# Mutating an antibody against the Toprim domain of phage P4 primase

A tryptophan, with its broad, flat indole ring, sits in a helix near the end of our target's sequence and makes a handy landmark. The target is the Toprim domain of the putative P4-specific DNA primase from Enterobacteria phage P4, and the binder is an antibody Fv.

Target sequence: KRLWIAEGYATALTVHHLTGETVMVALSSVNLLSLASLARQKHPACQIVLAADRDLSGDGQKKAAAAADACEGVVALPPVFGDWNDAFT

Starting design: VH: QLQLQESGPGLVKPSETLTLTCTVSGGSIDFSGYAWVWIRQPPGKGLEWIGHISLPFIINYNPSLKSRVTVSVDTSKNQFSLKLNSVAATDTALYYCARGLTRSVSISFEIWGQGTLVTVSS VL: QSALTQPASVSGSPGQSITISCTGTSSDIGDYDYVSWYQQHPGKAPELMIYKDSKRPSGVSDRFSGSKSGNTASLTISGLQAEDEADYYCSSSAYGGTVVFGGGTKLTVL

A model of the two together, with the target as the first chain:
Amino acid sequence: KRLWIAEGYATALTVHHLTGETVMVALSSVNLLSLASLARQKHPACQIVLAADRDLSGDGQKKAAAAADACEGVVALPPVFGDWNDAFT
Amino acid sequence: QLQLQESGPGLVKPSETLTLTCTVSGGSIDFSGYAWVWIRQPPGKGLEWIGHISLPFIINYNPSLKSRVTVSVDTSKNQFSLKLNSVAATDTALYYCARGLTRSVSISFEIWGQGTLVTVSS
Amino acid sequence: QSALTQPASVSGSPGQSITISCTGTSSDIGDYDYVSWYQQHPGKAPELMIYKDSKRPSGVSDRFSGSKSGNTASLTISGLQAEDEADYYCSSSAYGGTVVFGGGTKLTVL
Repeated sequence: KRLWIAEGYATALTVHHLTGETVMVALSSVNLLSLASLARQKHPACQIVLAADRDLSGDGQKKAAAAADACEGVVALPPVFGDWNDAFT
Repeated sequence: QLQLQESGPGLVKPSETLTLTCTVSGGSIDFSGYAWVWIRQPPGKGLEWIGHISLPFIINYNPSLKSRVTVSVDTSKNQFSLKLNSVAATDTALYYCARGLTRSVSISFEIWGQGTLVTVSS
Repeated sequence: QSALTQPASVSGSPGQSITISCTGTSSDIGDYDYVSWYQQHPGKAPELMIYKDSKRPSGVSDRFSGSKSGNTASLTISGLQAEDEADYYCSSSAYGGTVVFGGGTKLTVL
């Protein structure tokens, strides 16, 4: 069983379109860690996946990695630099 | 215990397409914390990551090979495959398949096949 | 070419400790760019020794330890033994999707 977390709404819609799976939206990077922790609390056996942008600065990846560590989850990045819309539209 | 076995041709002519298959036994191809990976090693040289598939639709490739490489999975056969187009002598290498362990942003190559040597020669 | 720099060779005597370095750019080995280490004996497939910078898989001796400071990861082997003679590779999951290897280090046990 898999549960996705995205920072932004556009990424969440893209992931949901691709997978048909549940995507929670943090709406800001500040909320990402707390949402990930809550998701693990509510779903102790799920695979939790952080859908992060692939950017040159690494900031998005860093924040998603911290959230993934907090919830014992993984980070998924799109295959090209940019966001999930760039990779899958 | 999960095991991986590479199969494919040992000799390929320049400009042709190399196709390799990794057969998984003792377990199933699954994406819950795992990726399915191709790595190569030219004779006497170091390791080079080719690409991997994680979560059934997310594929990442080495940028230096991206224009020529395709990785795919066939879960019904419990196999995943590598296709490398337009091969040259520099593609001669020992080719490994592996199961990657994914944690956070980390991927590490947990279980390896024995490797299969592919020689590109006229 | 490799994006991660390792010394070409290191050597030590039985019982000594040795350290192999793996240096990258801040985009290759930065915060949350995790390093793994592999041991490869001649004619054999590589074996995972360390992942996520410092974690040991089950079955790997606690003589092997990993650390990371700044843009340099280190593999330390204590109590060096003859069977530790092998090639060692580091890898980084740069930007969480592409993987780069170091060029490899040949460890000789004298």

Every structure and every change in binding described here is predicted by computation, and none is measured. The prefixes H: and L: mark the antibody's heavy and light chains, while residues without a prefix belong to the target. Numbering is sequential along each chain. Each round mutates the working design, meaning the best one so far, and is compared with it.

## Round 1: H:L55F/H:F57I/H:N60D/H:R103S

The set under evaluation is H:L55F/H:F57I/H:N60D/H:R103S, and the result is predicted to bind more loosely than the starting design. These mutations reshape two binding loops, adding an acid to CDR-H2 and taking a positive charge from CDR-H3. Neither antibody can be placed reliably on the target, so contacts cannot explain the loss. We keep the starting design.

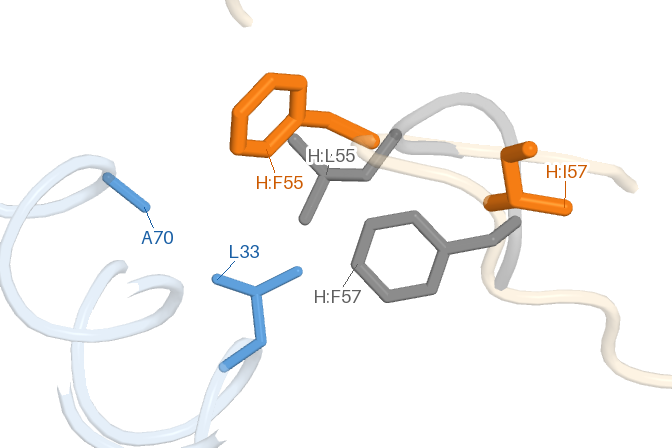
H:L55F and H:F57I near L33 and A70, with the old binder laid onto the new pose, old side chains in gray, new ones in orange and target residues in blue. These views use one predicted model apiece and draw its polar contacts as dashes; the text counts only contacts that most of the models share.

## Round 2: L:Y32W

With L:Y32W included, the antibody is expected to underperform the working design. This CDR-L1 position gains a larger ring and loses its hydroxyl, but the pose is uncertain with either residue. The tyrosine stays.

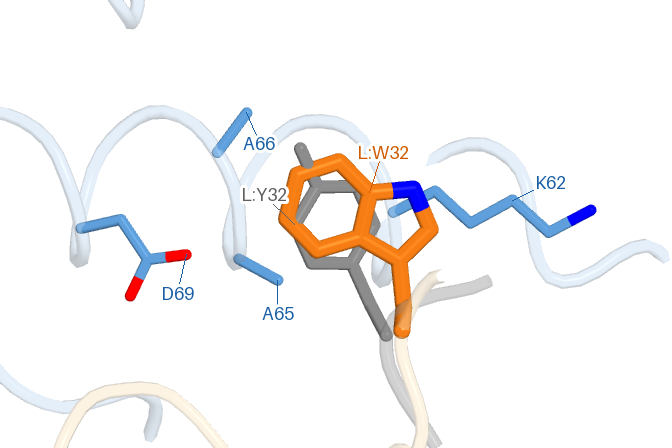
L:Y32W with target residues K62, A65, A66 and D69.

## Round 3: H:S104V

The H:S104V mutation hurts predicted binding. Valine puts a branched, nonpolar side chain in place of a small polar one in CDR-H3. With no trustworthy pose to show why that matters, we simply set it aside.

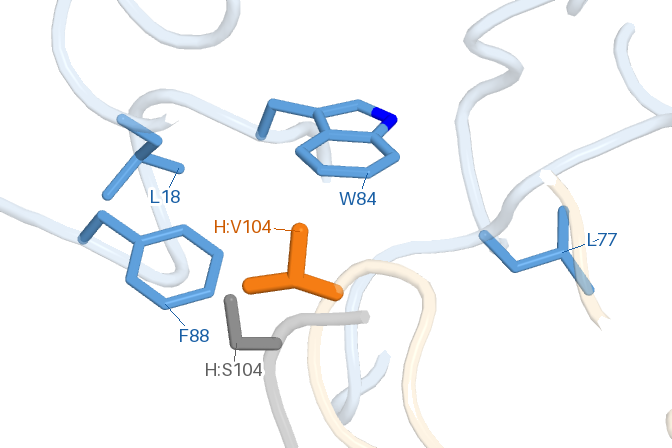
H:S104V near L18, L77, W84 and F88, with the old binder laid onto the new pose.

## Round 4: H:S32Q/H:L55D/L:Y32D

Once H:S32Q/H:L55D/L:Y32D is made, the modelled interaction is weakened. A polar side chain in CDR-H1 grows longer, and aspartates replace a leucine and a tyrosine. Losing nonpolar surface could be costly, but the placement remains too doubtful to tell. The set is dropped.

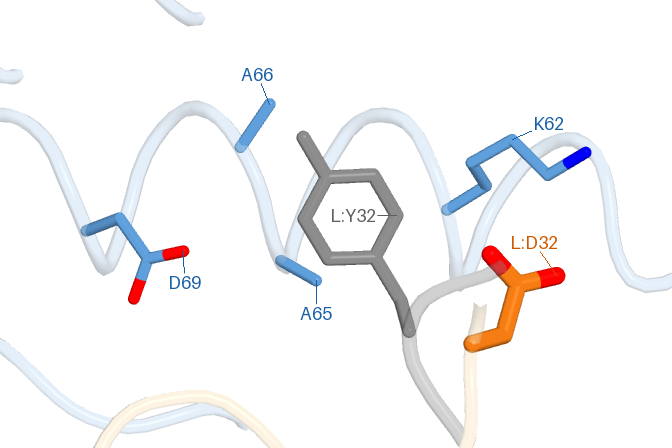
L:Y32D alongside K62, A65, A66 and D69.

## Round 5: H:A35S/H:T102I/L:G96P/L:G97T

Our note on H:A35S/H:T102I/L:G96P/L:G97T is that it hurts computed binding. Besides altering CDR-H1 and CDR-H3, it replaces neighbouring glycines in CDR-L3, probably stiffening that loop. There are still no dependable contacts to read, and the starting design stands.

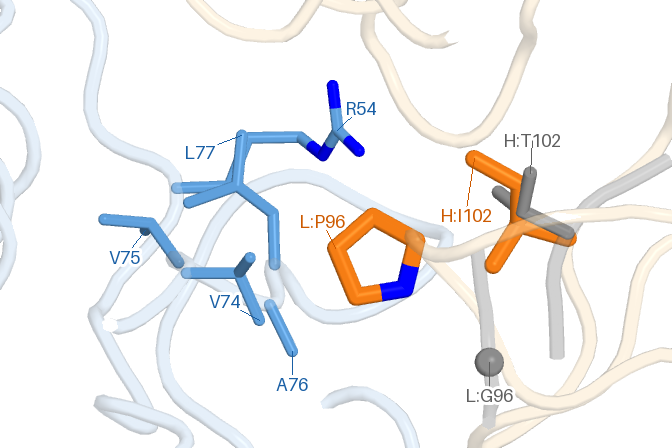
L:G96P and H:T102I near R54, V74, V75, A76 and L77, with the old binder laid onto the new pose.

## Round 6: H:S32N/H:N60E/H:R103S/H:S104G

Applied to this antibody, H:S32N/H:N60E/H:R103S/H:S104G is predicted to be highly beneficial, and a well-defined pose emerges. In CDR-H2, H:E60 forms a salt bridge with R54 in a target loop. In CDR-H3, H:G104 hydrogen bonds to G73 and V75, backbone to backbone. H:N32 only grazes R2 and Q47, as H:S103 does G73 and V74.

Glycine has no side chain, which may let the loop come close enough to pair with the target's strand, and glutamate offers both the charge and the reach to meet an arginine. These are inferences, since the mutations arrive together. All four enter the working design.

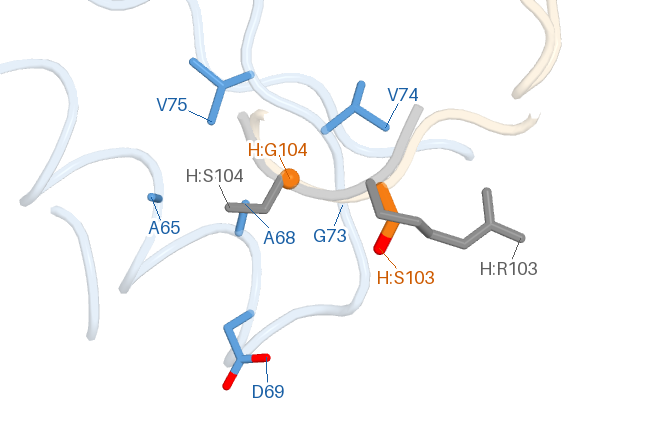
H:S104G and H:R103S with A65, A68, D69, G73, V74 and V75.

## Round 7: H:F57L/H:E60N/H:G104S

Here we evaluate H:F57L/H:E60N/H:G104S, and the result is a far looser predicted binder. In the working design, H:F57 rests against W4, L18, T19 and W84, our landmark tryptophan. This round removes that phenyl ring and reverts the residues behind the salt bridge and backbone pairing, and the pose becomes uncertain again. That fits our reading of round 6 without singling out a cause. We discard the set.

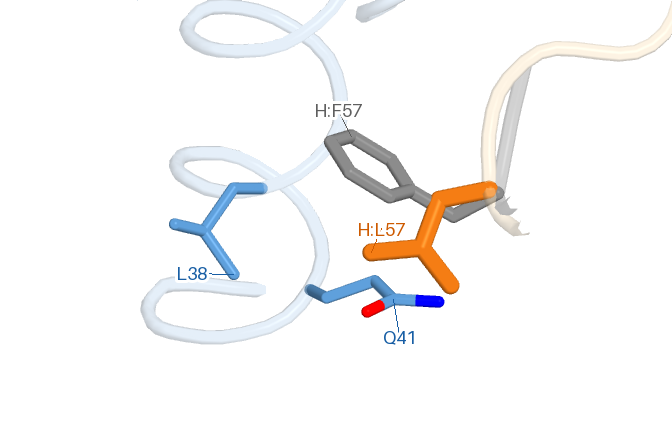
H:F57L near L38 and Q41, with the old binder laid onto the new pose.

## Round 8: L:Y32D

Carrying L:Y32D, the antibody is expected to fall far short of the working design. The tyrosine lies against A65, A66 and D69 on a target helix, whereas the aspartate version has no reliable placement.

This time a single mutation is responsible. Alanines leave a shallow nonpolar surface that a ring can cover. Aspartate probably covers it poorly, and would bring a negative charge close to D69. We retain L:Y32.

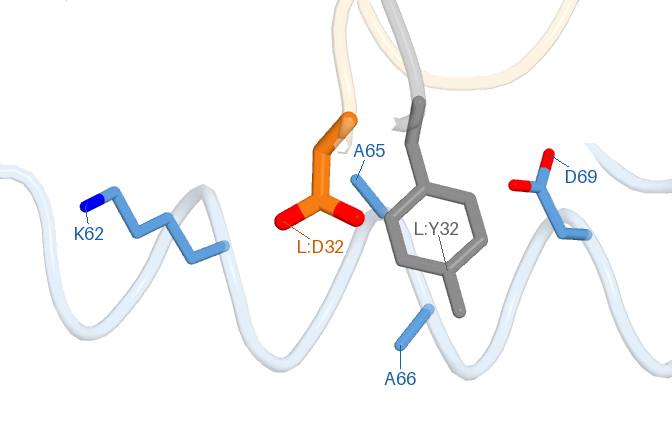
L:Y32D beside K62, A65, A66 and D69.

## Round 9: H:I58L

The H:I58L mutation helps predicted binding. This CDR-H2 residue leans on W84 both before and after, so the contacts alone do not explain the gain. Leucine is the same size as isoleucine but branches one carbon farther from the backbone, which may give a better fit against the indole. H:L58 is carried forward.

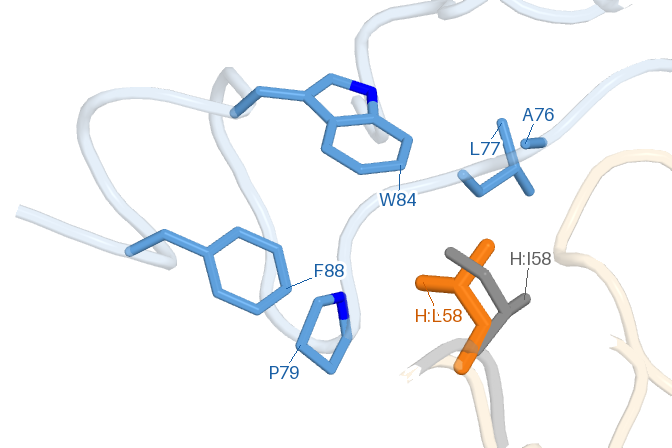
H:I58L among A76, L77, P79, W84 and F88.

## Round 10: H:G33N/H:S54F/L:G96T

Once H:G33N/H:S54F/L:G96T is in place, the modelled interaction is strengthened. H:G33 in CDR-H1 only brushes Q47, while H:N33 hydrogen bonds to it. H:S54 in CDR-H2 has no consistent partner, while H:F54 covers the nonpolar strand residues V74 and A76. L:T96 keeps the backbone hydrogen bond that L:G96 makes to R54.

Elsewhere, H:F57 loses contact with W84. The new polar and nonpolar contacts plausibly outweigh that loss, though we cannot divide the credit. All three mutations join the working design.

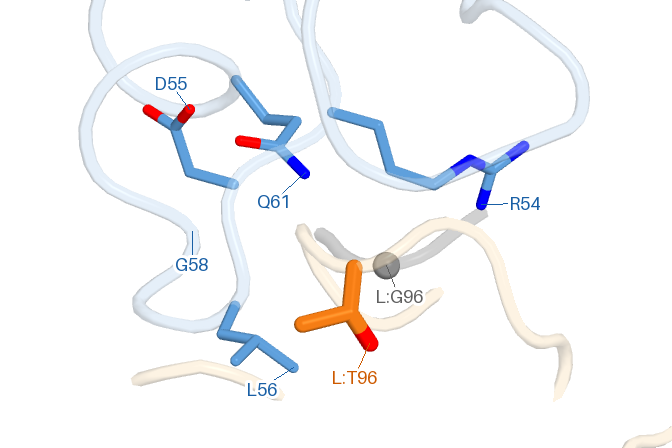
L:G96T with R54, D55, L56, G58 and Q61.

## Round 11: H:F57E/H:L58G/L:Y32D

The verdict on H:F57E/H:L58G/L:Y32D is that it hurts computed binding badly. Where H:F57 touches T19, H:E57 lies against L18 and T19, bringing a charge beside a leucine. H:G58 gives up the contact with W84, and L:D32 merely skims K62 in place of the tyrosine's hold on A65, A66 and D69.

The neighbours shift too: H:F54 moves from V74 and A76 to V75, and H:L55 leaves W4 for R2 and V49. L:Y32D is very damaging alone in round 8, so the heavy-chain share of this loss is unclear. Nothing is kept.

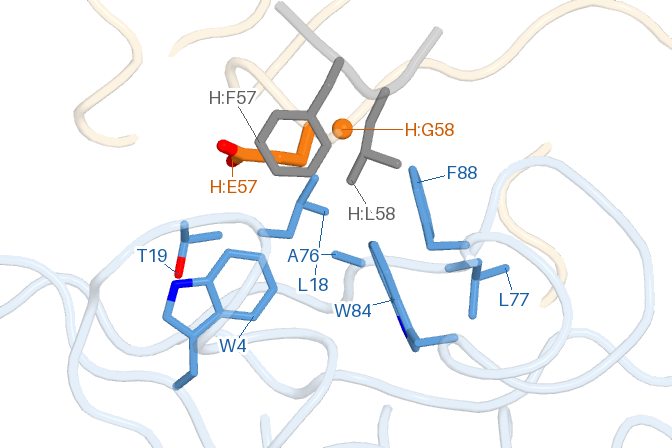
H:F57E and H:L58G with W4, L18, T19, A76, L77, W84 and F88.

## Round 12: H:F31L/H:L58Y/H:V105I

In this antibody, H:F31L/H:L58Y/H:V105I is predicted to be slightly detrimental. H:L31 loses the phenylalanine's faint contact with R2 and Q47. H:Y58 settles on A76 and L77 instead of W84, while H:I105 in CDR-H3 meets A65 and V75 just as valine does.

H:N32 gains hydrogen bonds to R2 and Q47, and H:L55 reaches R2, but H:F54 loses A76 and L:Y95 no longer nestles against Q61. The gains and losses may nearly cancel. The working design stays as it is.

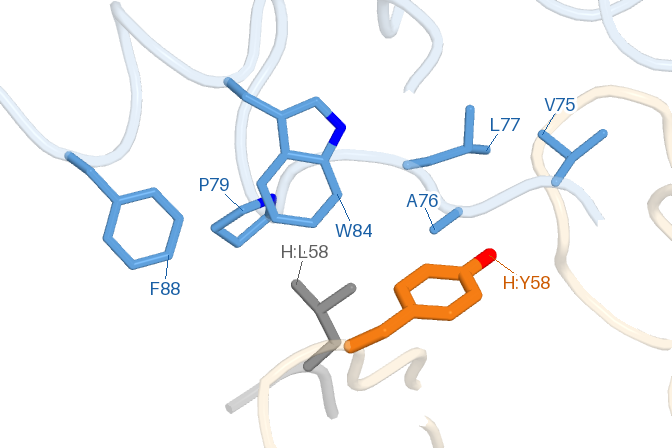
H:L58Y among V75, A76, L77, P79, W84 and F88.

## Round 13: H:G104L/L:Y34Q/L:Y95D

Now it is H:G104L/L:Y34Q/L:Y95D under evaluation, and the result is predicted to bind far more loosely. Each original residue has a job: H:G104 pairs with the backbone of G73 and V75, and L:Y34 in CDR-L1 hydrogen bonds to D69. L:Y95 in CDR-L3 lies across G58, Q61 and K62, with a backbone hydrogen bond to Q61.

The mutant has no settled pose. Leucine may obstruct the close backbone approach, and losing the tyrosines may loosen the grip on the helix, but these effects cannot be separated. The set is dropped.

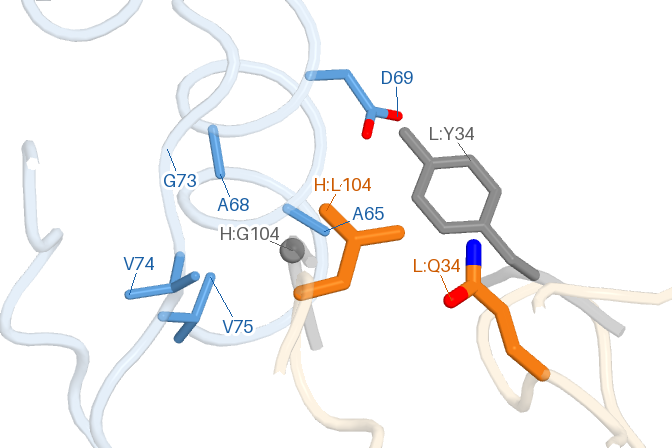
H:G104L and L:Y34Q with A65, A68, D69, G73, V74 and V75.

## Round 14: H:F54R

The H:F54R mutation hurts predicted binding. Arginine trades the ring's contact with V74 and A76 for a hydrogen bond to the backbone of V75. Around it, H:L55 moves from W4 to R2 and H:V105 loses A65, while H:F57 regains W84 and H:L58 picks up A76.

Because the mutation stands alone, it supports a preference for phenylalanine over arginine here. A likely reason is that the hydrogen bond does not repay stripping water from a charged group beside a nonpolar patch. We keep H:F54.

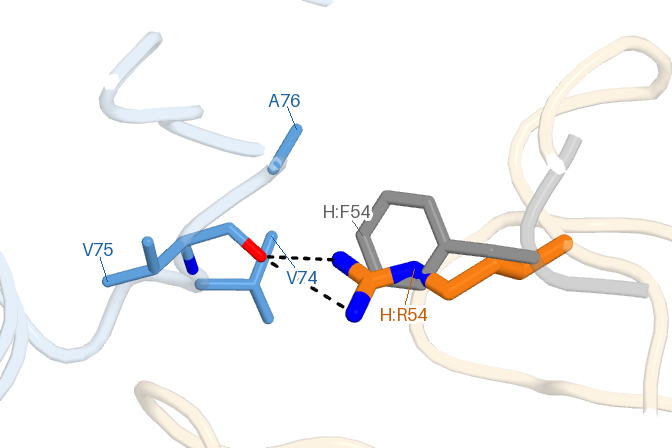
H:F54R against V74, V75 and A76.

## Round 15: H:N32R/H:L55F/H:L58I

Once H:N32R/H:L55F/H:L58I is made, the modelled interaction is undermined. H:N32 only grazes Q47, whereas H:R32 makes a backbone hydrogen bond to it but puts a positive charge close to R2. H:F55 keeps the leucine's contact with W4 and adds R2. H:I58 stays on W84, and H:F57 returns there.

Added contacts evidently need not improve a prediction. Charge repulsion may contribute, as may undoing the leucine favored in round 9. The set is not carried forward.

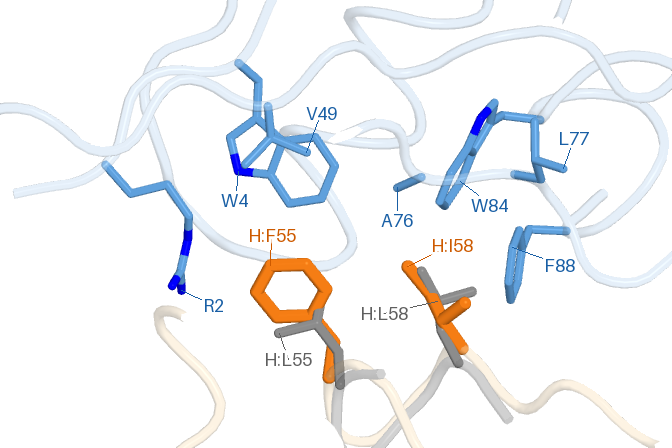
H:L58I and H:L55F with R2, W4, V49, A76, L77, W84 and F88.

## The resulting design

The best design overall comes from round 10 and is predicted to bind far better than the start, with a confidently modelled interface. It carries H:S32N/H:G33N/H:S54F/H:I58L/H:N60E/H:R103S/H:S104G/L:G96T.

Final design: VH: QLQLQESGPGLVKPSETLTLTCTVSGGSIDFNNYAWVWIRQPPGKGLEWIGHIFLPFLIEYNPSLKSRVTVSVDTSKNQFSLKLNSVAATDTALYYCARGLTSGVSISFEIWGQGTLVTVSS VL: QSALTQPASVSGSPGQSITISCTGTSSDIGDYDYVSWYQQHPGKAPELMIYKDSKRPSGVSDRFSGSKSGNTASLTISGLQAEDEADYYCSSSAYTGTVVFGGGTKLTVL

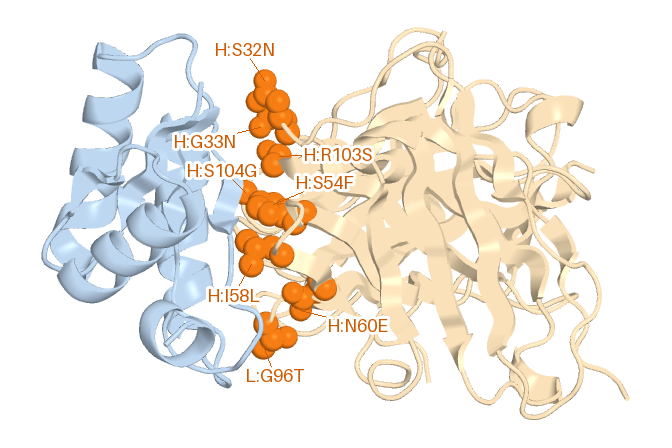
The whole final complex, with the target in pale blue, the binder in pale orange and the side chains that differ from the start as orange spheres.

## What this target wants from a binder

The predictions favor a largely nonpolar CDR-H2, with the ring of H:F54 over V74 and A76, H:L58 against W84, H:L55 on W4 and H:F57 on T19. Along the helix from Q61 to D69, they favor the tyrosines L:Y32, L:Y34 and L:Y95. The evidence is most direct for H:F54, H:L58 and L:Y32, each tested by a single mutation.

Grouped mutations and modelled contacts support the rest. In CDR-H3, tiny H:G104 pairs with the backbone of G73 and V75, and aliphatic H:V105 meets A65 and V75. Acidic H:E60 and a backbone hydrogen bond at L:T96 engage R54, while polar H:N33 meets Q47.

Above all, the predictions disfavor replacing L:Y32 with an acid near D69, and they also disfavor arginine in place of H:F54. More tentatively, they argue against adding bulk at H:G104, giving up the contact between H:L58 and W84, or placing a positive charge beside R2.